# Binder Contacts on the Strand Surface of a Cupin Domain-Containing Protein

The binder covers a largely nonpolar strand surface on the target, a cupin domain-containing protein. The target's V26, V37, I39, L40, F69 and I92 form much of this surface, while its D27, D36, Y23 and E44 bring charge and polarity to the edges. The binder is a 63-residue miniprotein with an N-terminal loop, one helix and three strands.

Structures and scores here are both computed: no measured affinity supports them, and whether any design binds is unknown.

Target sequence: MKYPRLYSDEHGESHFEDLEIKYHTVDFAPPAPPLDVFILGSTEQCSILRAKPGWQGEWHSAPFRQLHFYLSGEIEAEVSDGEVRRISAGSIALVEDTSGKGHRSRVVGSSEVIIAVVKLNDLLNLP

Starting design: MDDDRISLSDYLKKKVGDDDVEFSPVFFFFPLKDGQFAGIFPYNKGGKKKFLVVLVKINKKKQ

This is the structural model for those sequences.
Amino acid sequence: MKYPRLYSDEHGESHFEDLEIKYHTVDFAPPAPPLDVFILGSTEQCSILRAKPGWQGEWHSAPFRQLHFYLSGEIEAEVSDGEVRRISAGSIALVEDTSGKGHRSRVVGSSEVIIAVVKLNDLLNLP
Amino acid sequence: MDDDRISLSDYLKKKVGDDDVEFSPVFFFFPLKDGQFAGIFPYNKGGKKKFLVVLVKINKKKQ
Repeated sequence: MKYPRLYSDEHGESHFEDLEIKYHTVDFAPPAPPLDVFILGSTEQCSILRAKPGWQGEWHSAPFRQLHFYLSGEIEAEVSDGEVRRISAGSIALVEDTSGKGHRSRVVGSSEVIIAVVKLNDLLNLP
Repeated sequence: MDDDRISLSDYLKKKVGDDDVEFSPVFFFFPLKDGQFAGIFPYNKGGKKKFLVVLVKINKKKQ
């Protein structure tokens, strides 16, 4: 499974790239069947954001590294290299364009967008 | 031969880098596409409350 990452290069241009999820099988609650898990990071802050239909954001860089879990609706996100992606409910994004030109986004369609935003702190033995 | 499978708790301790950390039994899940969930697992490290963010997929067995 893949999910998008937003990042800034050394010149301040923002880009998308696709990251892969590499699951590890663990025992969660024996005797139940095992689960596949993949650690995304650690946080001290999780917020729920709501954006109404018609919402459009201005260009900005991310204030901190964050994960987005899209819970409803659909957004269109644009990075400074001109790439545009549609991101819908059930998706993950890693937002790490913390400098440079950043990105902008808008709510698509007539449904509100709800996002669980997870502020990423220190690394968990991950690059 | 012994079972090679690690418990969730032991796996998470390894990734945090602290064998003495304890995870709360209370956690949250957000449903995602393709039978995946995002789980948030509270834990304490160095006297601070933190949360692991983990992707979880139910391992589907075929017949």

In the starting model, the binder's strand 3 ran along the target's 36–43 segment. F51, V53, L55 and K57 made backbone hydrogen bonds there, and V53 and L55 also packed their side chains on the target. Helix 1 placed L8 and Y11 over the target's V26 and V37, and R5 in the N-terminal loop formed a salt bridge with the target's D27. Each step below edited the current lead, meaning the best-scoring design up to that point.

## Strand 1, strand 3 and the D36 edge

Step 1 made the edits L32I and N59R. The design scored level with the starting design, which stayed the current lead. On strand 1, L32 had packed on the target's F69, G90 and I92; I32 kept G90 and I92 and touched M1 instead of F69. In the C-terminal loop, R59 added a salt bridge with the target's D36 and packing on T25, P34 and L35. The opposite charges suit each other, but the new contacts brought no predicted gain overall.

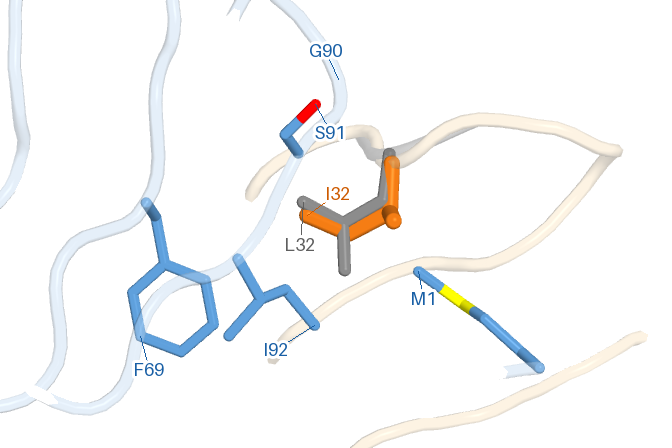
Close-up of the binder edit L32I beside the target's M1, F69, G90, S91 and I92, with the old side chain gray, the new one orange and the target's residues blue. Here and below, any dashes link polar atoms that lie close in one sampled model; the text follows the consensus of the predictions, so the two can differ.

Step 2 made the edits I6V, L8T, Q36R and A38L. The design scored below the current lead and was not carried forward. Before the edits, I6 made a backbone hydrogen bond with the target's D27, L8 packed on V26, F28 and V37, Q36 hydrogen-bonded to Y23, and A38 packed on F69. The edited complex was not modelled confidently, so its new contacts cannot be read. Threonine is smaller and more polar than leucine, which may have suited the nonpolar site at position 8 poorly, but the four edits were not separated.

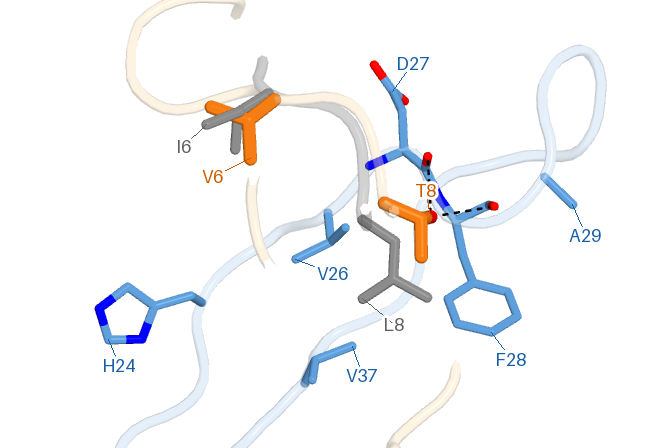
Close-up of the binder edits L8T and I6V beside the target's H24, V26, D27, F28, A29 and V37.

Step 3 made the edits K15Y, L55K and N59Q. This design also scored below the current lead, which remained the starting design. L55, on strand 3, had packed among the target's I21, Y23, F38, L40 and I92, while K15 touched I39 and N59 touched D36. Again the model did not settle on a reliable placement. A charged lysine in the mostly nonpolar surroundings of L55 is a plausible cause, though the other edits may have contributed.

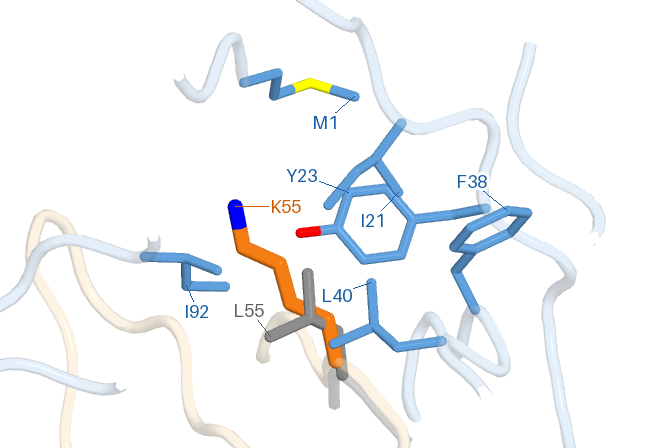
Close-up of the binder edit L55K beside the target's M1, I21, Y23, F38, L40 and I92.

## The N-terminal loop and the end of strand 3

Step 4 made the edits R5Y and F51S. The design scored far above the starting design and became the current lead. R5 had packed on the target's T25, D27 and P34 and paired its charge with D27. Y5 gave up that salt bridge but kept the packing and added V26. On strand 3, S51 lost the phenylalanine's packing on T43 and E44 yet retained the backbone hydrogen bond with T43. The aromatic ring of Y5 probably suited this mixed surface, but the step does not show how much each edit contributed.

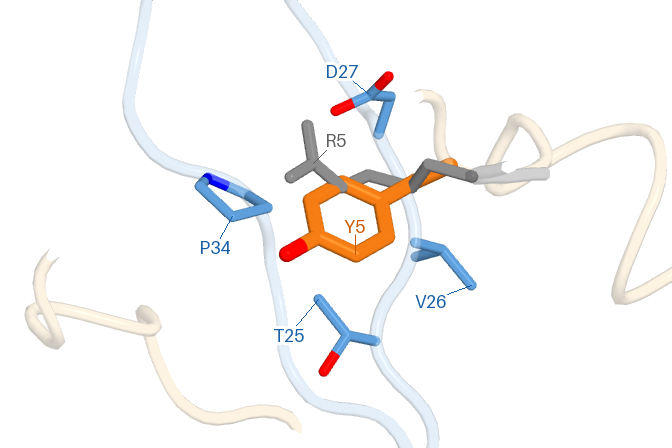
Close-up of the binder edit R5Y beside the target's T25, V26, D27 and P34.

## Helix 1 and the Y23 edge

Step 5 made the edits Y11F, K15A and Q36I. The design scored level with the current lead, which was kept. F11 packed on the same target residues as Y11: H24, V26, V37 and I39. A15 still touched I39 despite its shorter side chain. I36 kept its packing on M1 but lost the glutamine's contact and hydrogen bond with Y23. Phenylalanine retains the aromatic ring of tyrosine, which is consistent with the unchanged contacts at position 11.

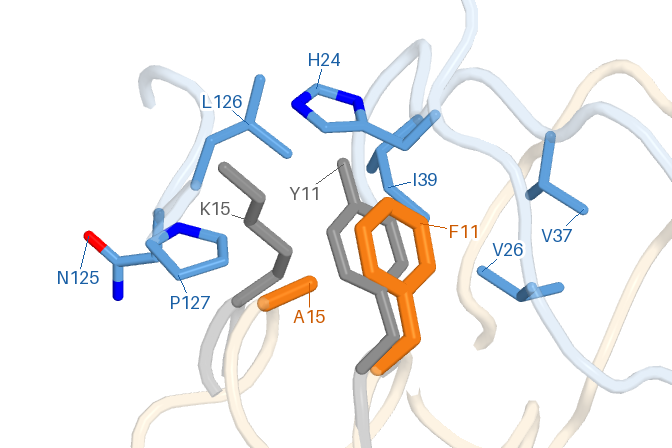
Close-up of the binder edits Y11F and K15A beside the target's H24, V26, V37, I39, N125, L126 and P127.

Step 6 made the edits I6V, K15E, L55A and N59Y. The design scored below the current lead and was set aside. V6 preserved the contacts of I6 with the target's V26 and D27, and E15 still packed on I39. Y59 packed on T25, P34, L35 and D36 but lost the hydrogen bonds N59 had made to P34 and D36. A55 kept its backbone bond with F38 and its packing on I21 and Y23, but no longer packed on F38, L40 or I92. The smaller alanine side chain may have left that nonpolar site underfilled.

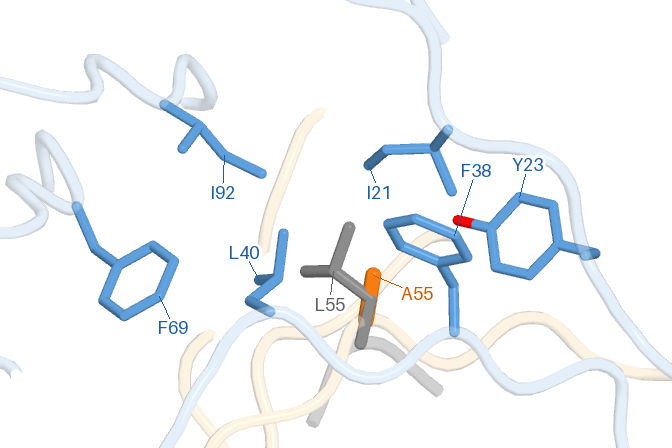
Close-up of the binder edit L55A beside the target's I21, Y23, F38, L40, F69 and I92.

Step 7 made the edits I6G, L52F and V53A. The design scored far below the current lead, which did not change. V53 had packed on the target's L40, G41, T43, L67 and F69; A53 kept only the backbone hydrogen bonds with L40 and G41. F52 gained packing on L124, while G6 was left with only marginal contact with D27. Nearby, Y5 lost its packing on T25, V26 and D27. The loss of side-chain bulk at positions 6 and 53 may explain the fall, but their effects cannot be divided.

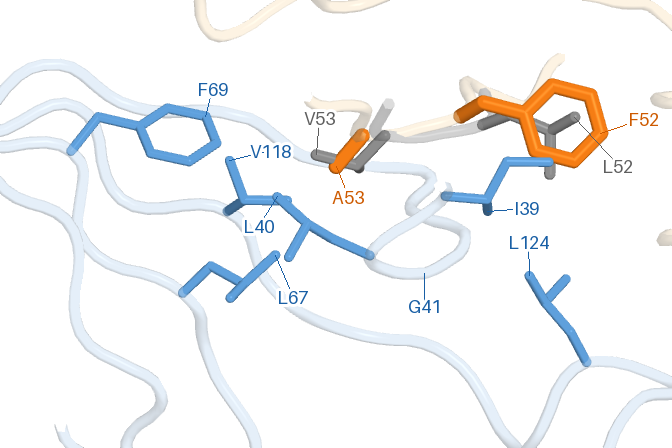
Close-up of the binder edits V53A and L52F beside the target's I39, L40, G41, L67, F69, V118 and L124.

Step 8 made the edits K15A, F27M, Q36I and K62N. The design scored above the current lead and replaced it. A15 exchanged the lysine's packing on the target's I39 for a backbone hydrogen bond with N125. I36 kept M1 but gave up Q36's packing and hydrogen bond at Y23. Positions 27 and 62 had no steady target contact before or after. The contacts do not show which edit produced the predicted gain.

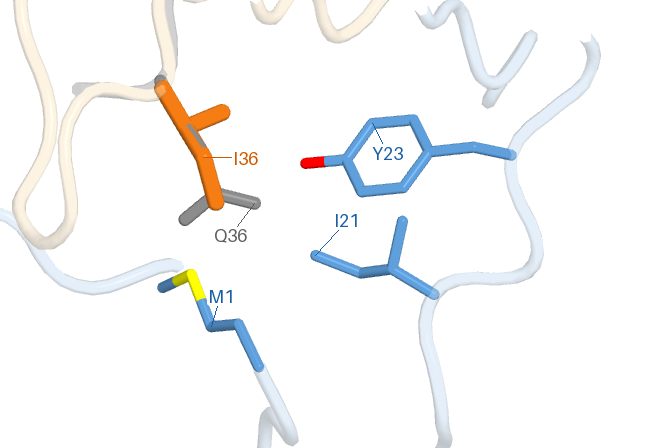
Close-up of the binder edit Q36I beside the target's M1, I21 and Y23.

## The central nonpolar surface

Step 9 made the edits L8Q, A38P, L52M and L55M. The design scored far below the current lead and was not adopted. In the lead, L8 packed on the target's V26 and F28, A38 on F69, L52 on S42 and L124, and L55 on I21, F38, L40 and I92. No dependable arrangement of the edited complex was predicted. The polar amide of Q8 may have fitted poorly between nonpolar neighbors, but four simultaneous edits leave the cause open.

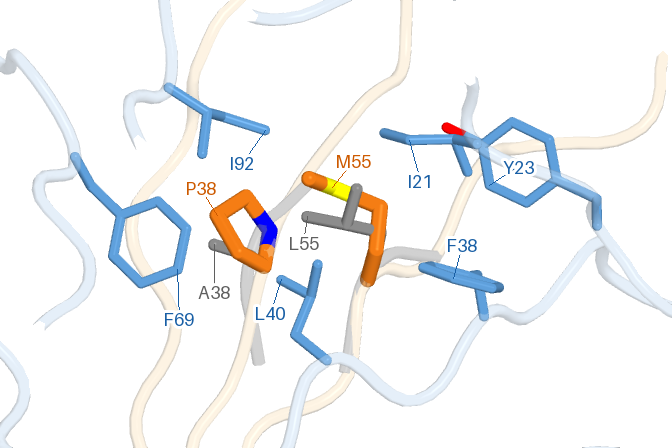
Close-up of the binder edits L55M and A38P beside the target's I21, Y23, F38, L40, F69 and I92.

Step 10 made the edits D4K, I6E and Y11F. The design scored level with the current lead, which stayed in place. E6 lost the isoleucine's packing on the target's V26 but gained a hydrogen bond to H24 and retained the backbone bond with D27. F11 kept all the contacts of Y11 and added P127, while K4 came only marginally close to D27. The new polar contact of E6 may have offset its lost nonpolar one.

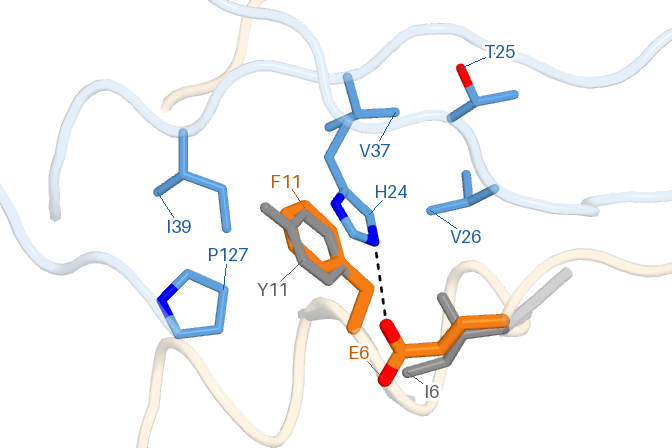
Close-up of the binder edits Y11F and I6E beside the target's H24, T25, V26, V37, I39 and P127.

Step 11 made the edits A15T and D34K. The design scored below the current lead and was left behind. T15 kept the backbone hydrogen bond with the target's N125 and added packing on I39, so its own contacts do not explain the decline. D34 had made slight contact with M1; K34 made no steady contact. Elsewhere, L12 lost I39, L32 lost G90, and K33 lost its backbone bond with G90. The cause remains unresolved.

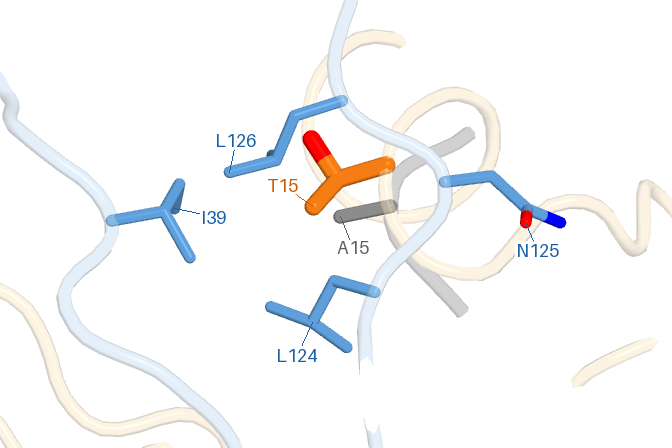
Close-up of the binder edit A15T beside the target's I39, L124, N125 and L126.

Step 12 made the edits L8A, L32R, I36L and V56I. The design scored far below the current lead, which was retained. R32 lost L32's packing on the target's F69 and I92, though its side chain gained a hydrogen bond to the backbone of G90 and it packed on M1. A8 kept the listed contacts of L8, L36 added Y23, and I56 added F28. Charge in the nonpolar site at position 32 is the likeliest reason for the fall, although the edits were not tested apart.

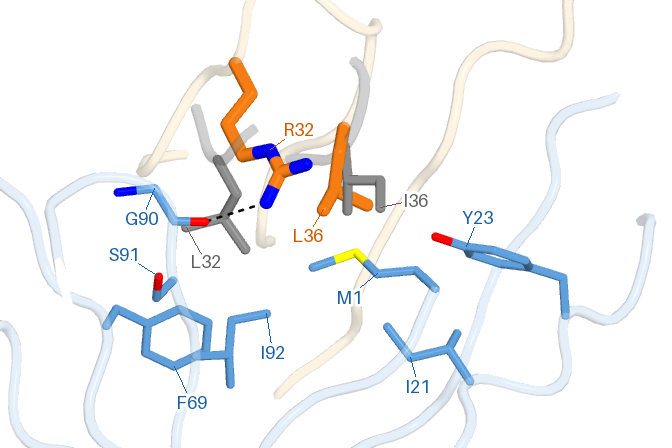
Close-up of the binder edits L32R and I36L beside the target's M1, I21, Y23, F69, G90, S91 and I92.

## Aromatic positions and strand packing

Step 13 made the edits Y5Q and Y11F. The design scored below the current lead and was not taken up. Y5 had packed on the target's T25, V26, D27 and P34, with a backbone hydrogen bond to D27; Q5 kept only P34. F11 retained every contact of Y11 and added P127. Glutamine lacks an aromatic ring, so the loss of Y5's broad packing probably mattered more than the edit at position 11.

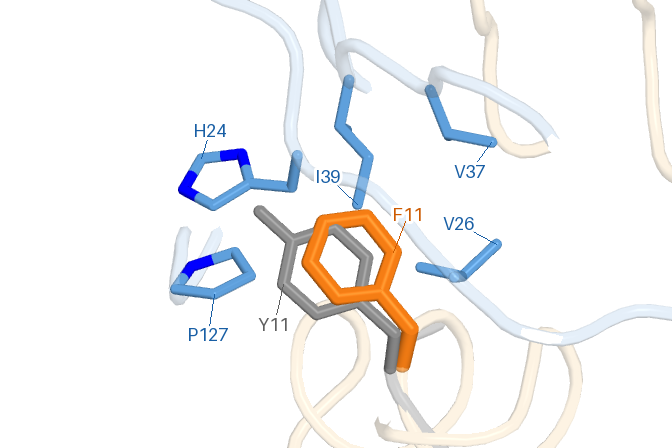
Close-up of the binder edit Y11F beside the target's H24, V26, V37, I39 and P127.

Step 14 made the edits Y11E, V16A, G17W and L55V. The design scored far below the current lead, which carried on unchanged. E11 kept V26 but lost the target's H24, V37 and I39. V55 no longer packed on F38 or I92, although its backbone bond with F38 remained. W17 gained packing on L124, and A16 made only slight contact there. A negative charge where an aromatic ring had packed may have been costly, but the smaller side chain at position 55 could also have contributed.

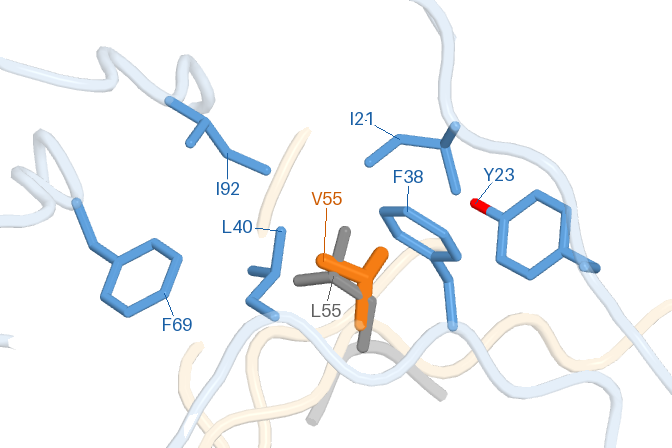
Close-up of the binder edit L55V beside the target's I21, Y23, F38, L40, F69 and I92.

Step 15 made the edits D4K, L8I, Y11F and I36Q. The design scored level with the current lead, so the lead stood. I8 kept the target's V26 and F28, added V37 and preserved the backbone bond with D27. F11 again held the contacts of Y11 and reached P127. Q36 restored packing and a hydrogen bond at Y23, while K4 had no steady contact. Isoleucine and leucine are similar in size and both nonpolar, which fits the retained packing at position 8.

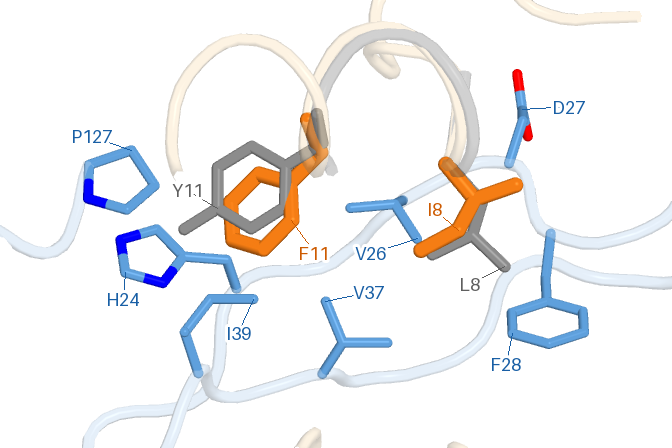
Close-up of the binder edits Y11F and L8I beside the target's H24, V26, D27, F28, V37, I39 and P127.

Step 16 made the edits S9D, Y11F, D19P and S51F. The design scored far below the current lead and was dropped. F51 regained packing on the target's T43 and E44 and kept the backbone bond with T43, while neighboring V53 lost packing on G41 and T43. F11 kept the contacts of Y11, and positions 9 and 19 had no steady contact in either model. These changes do not account clearly for so large a fall.

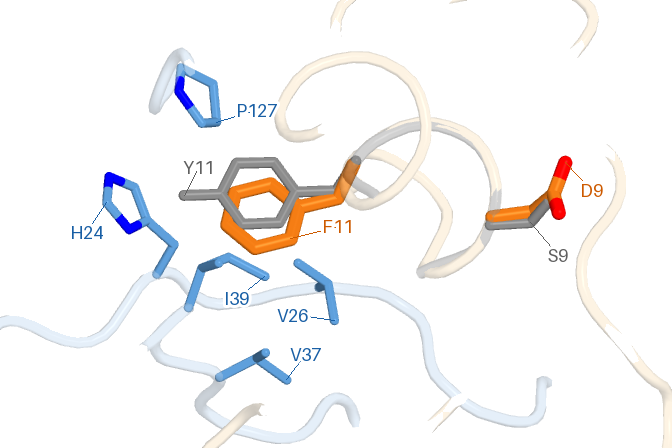
Close-up of the binder edits Y11F and S9D beside the target's H24, V26, V37, I39 and P127.

Step 17 made the edits F28T, I40L and N44V. The design scored above the current lead and took its place. On strand 2, I40 had only brushed the target's V118, whereas L40 packed on C46. F30, which was not edited, also gained packing on C46. T28 and V44, like the residues they replaced, made no steady target contact. The added nonpolar packing around C46 may have helped, but the three edits were not isolated.

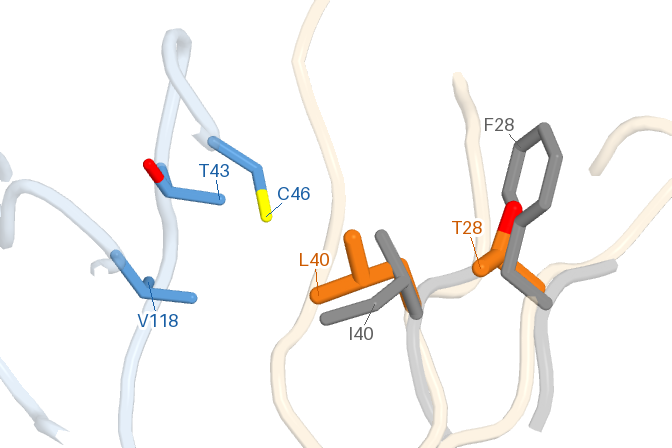
Close-up of the binder edits I40L and F28T beside the target's T43, C46 and V118.

The design from step 17 was the overall best, with a predicted score far above the starting design.

Final design: MDDDYISLSDYLKKAVGDDDVEFSPVMTFFPLKDGIFAGLFPYVKGGKKKSLVVLVKINKKNQ

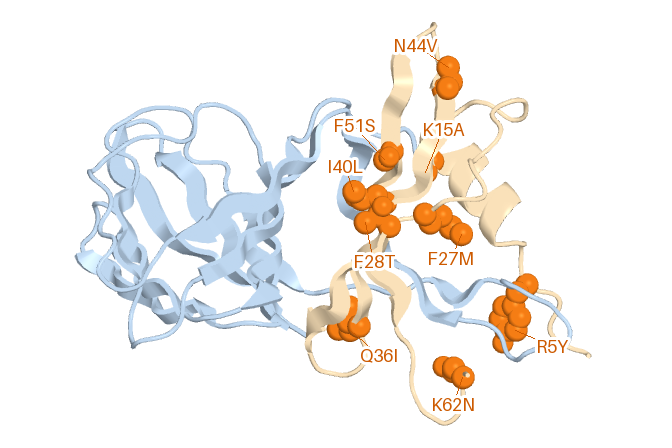
The whole final complex, with the target pale blue, the binder pale orange, and side chains that differ from the start shown as orange spheres.

## What this target wants from a binder

The predictions favor a nonpolar core around L8, L32, V53 and L55. Isoleucine was tolerated at positions 8 and 32, whereas polar replacements at 8 and arginine at 32 appeared only in designs that scored lower. At 55, lysine, alanine, methionine and valine all accompanied losses, so leucine is the safest choice, though none was tested alone. V53 deserves the same caution: its one replacement, alanine, lost the side-chain packing.

An aromatic residue is favored at position 11, where phenylalanine repeatedly kept tyrosine's contacts. Y5 also looks valuable beside the target's T25, V26, D27 and P34. At position 6, glutamate was tolerated, so a nonpolar side chain is not strictly required there.

Alanine at 15, serine at 51 and leucine at 40 belong to the best design, but their separate effects are unknown. Position 36 accepted either isoleucine or glutamine, so the hydrogen bond to the target's Y23 seems optional. The predictions advise against placing charge in the nonpolar core or trimming its larger side chains, and they show that an added contact does not by itself ensure a better score.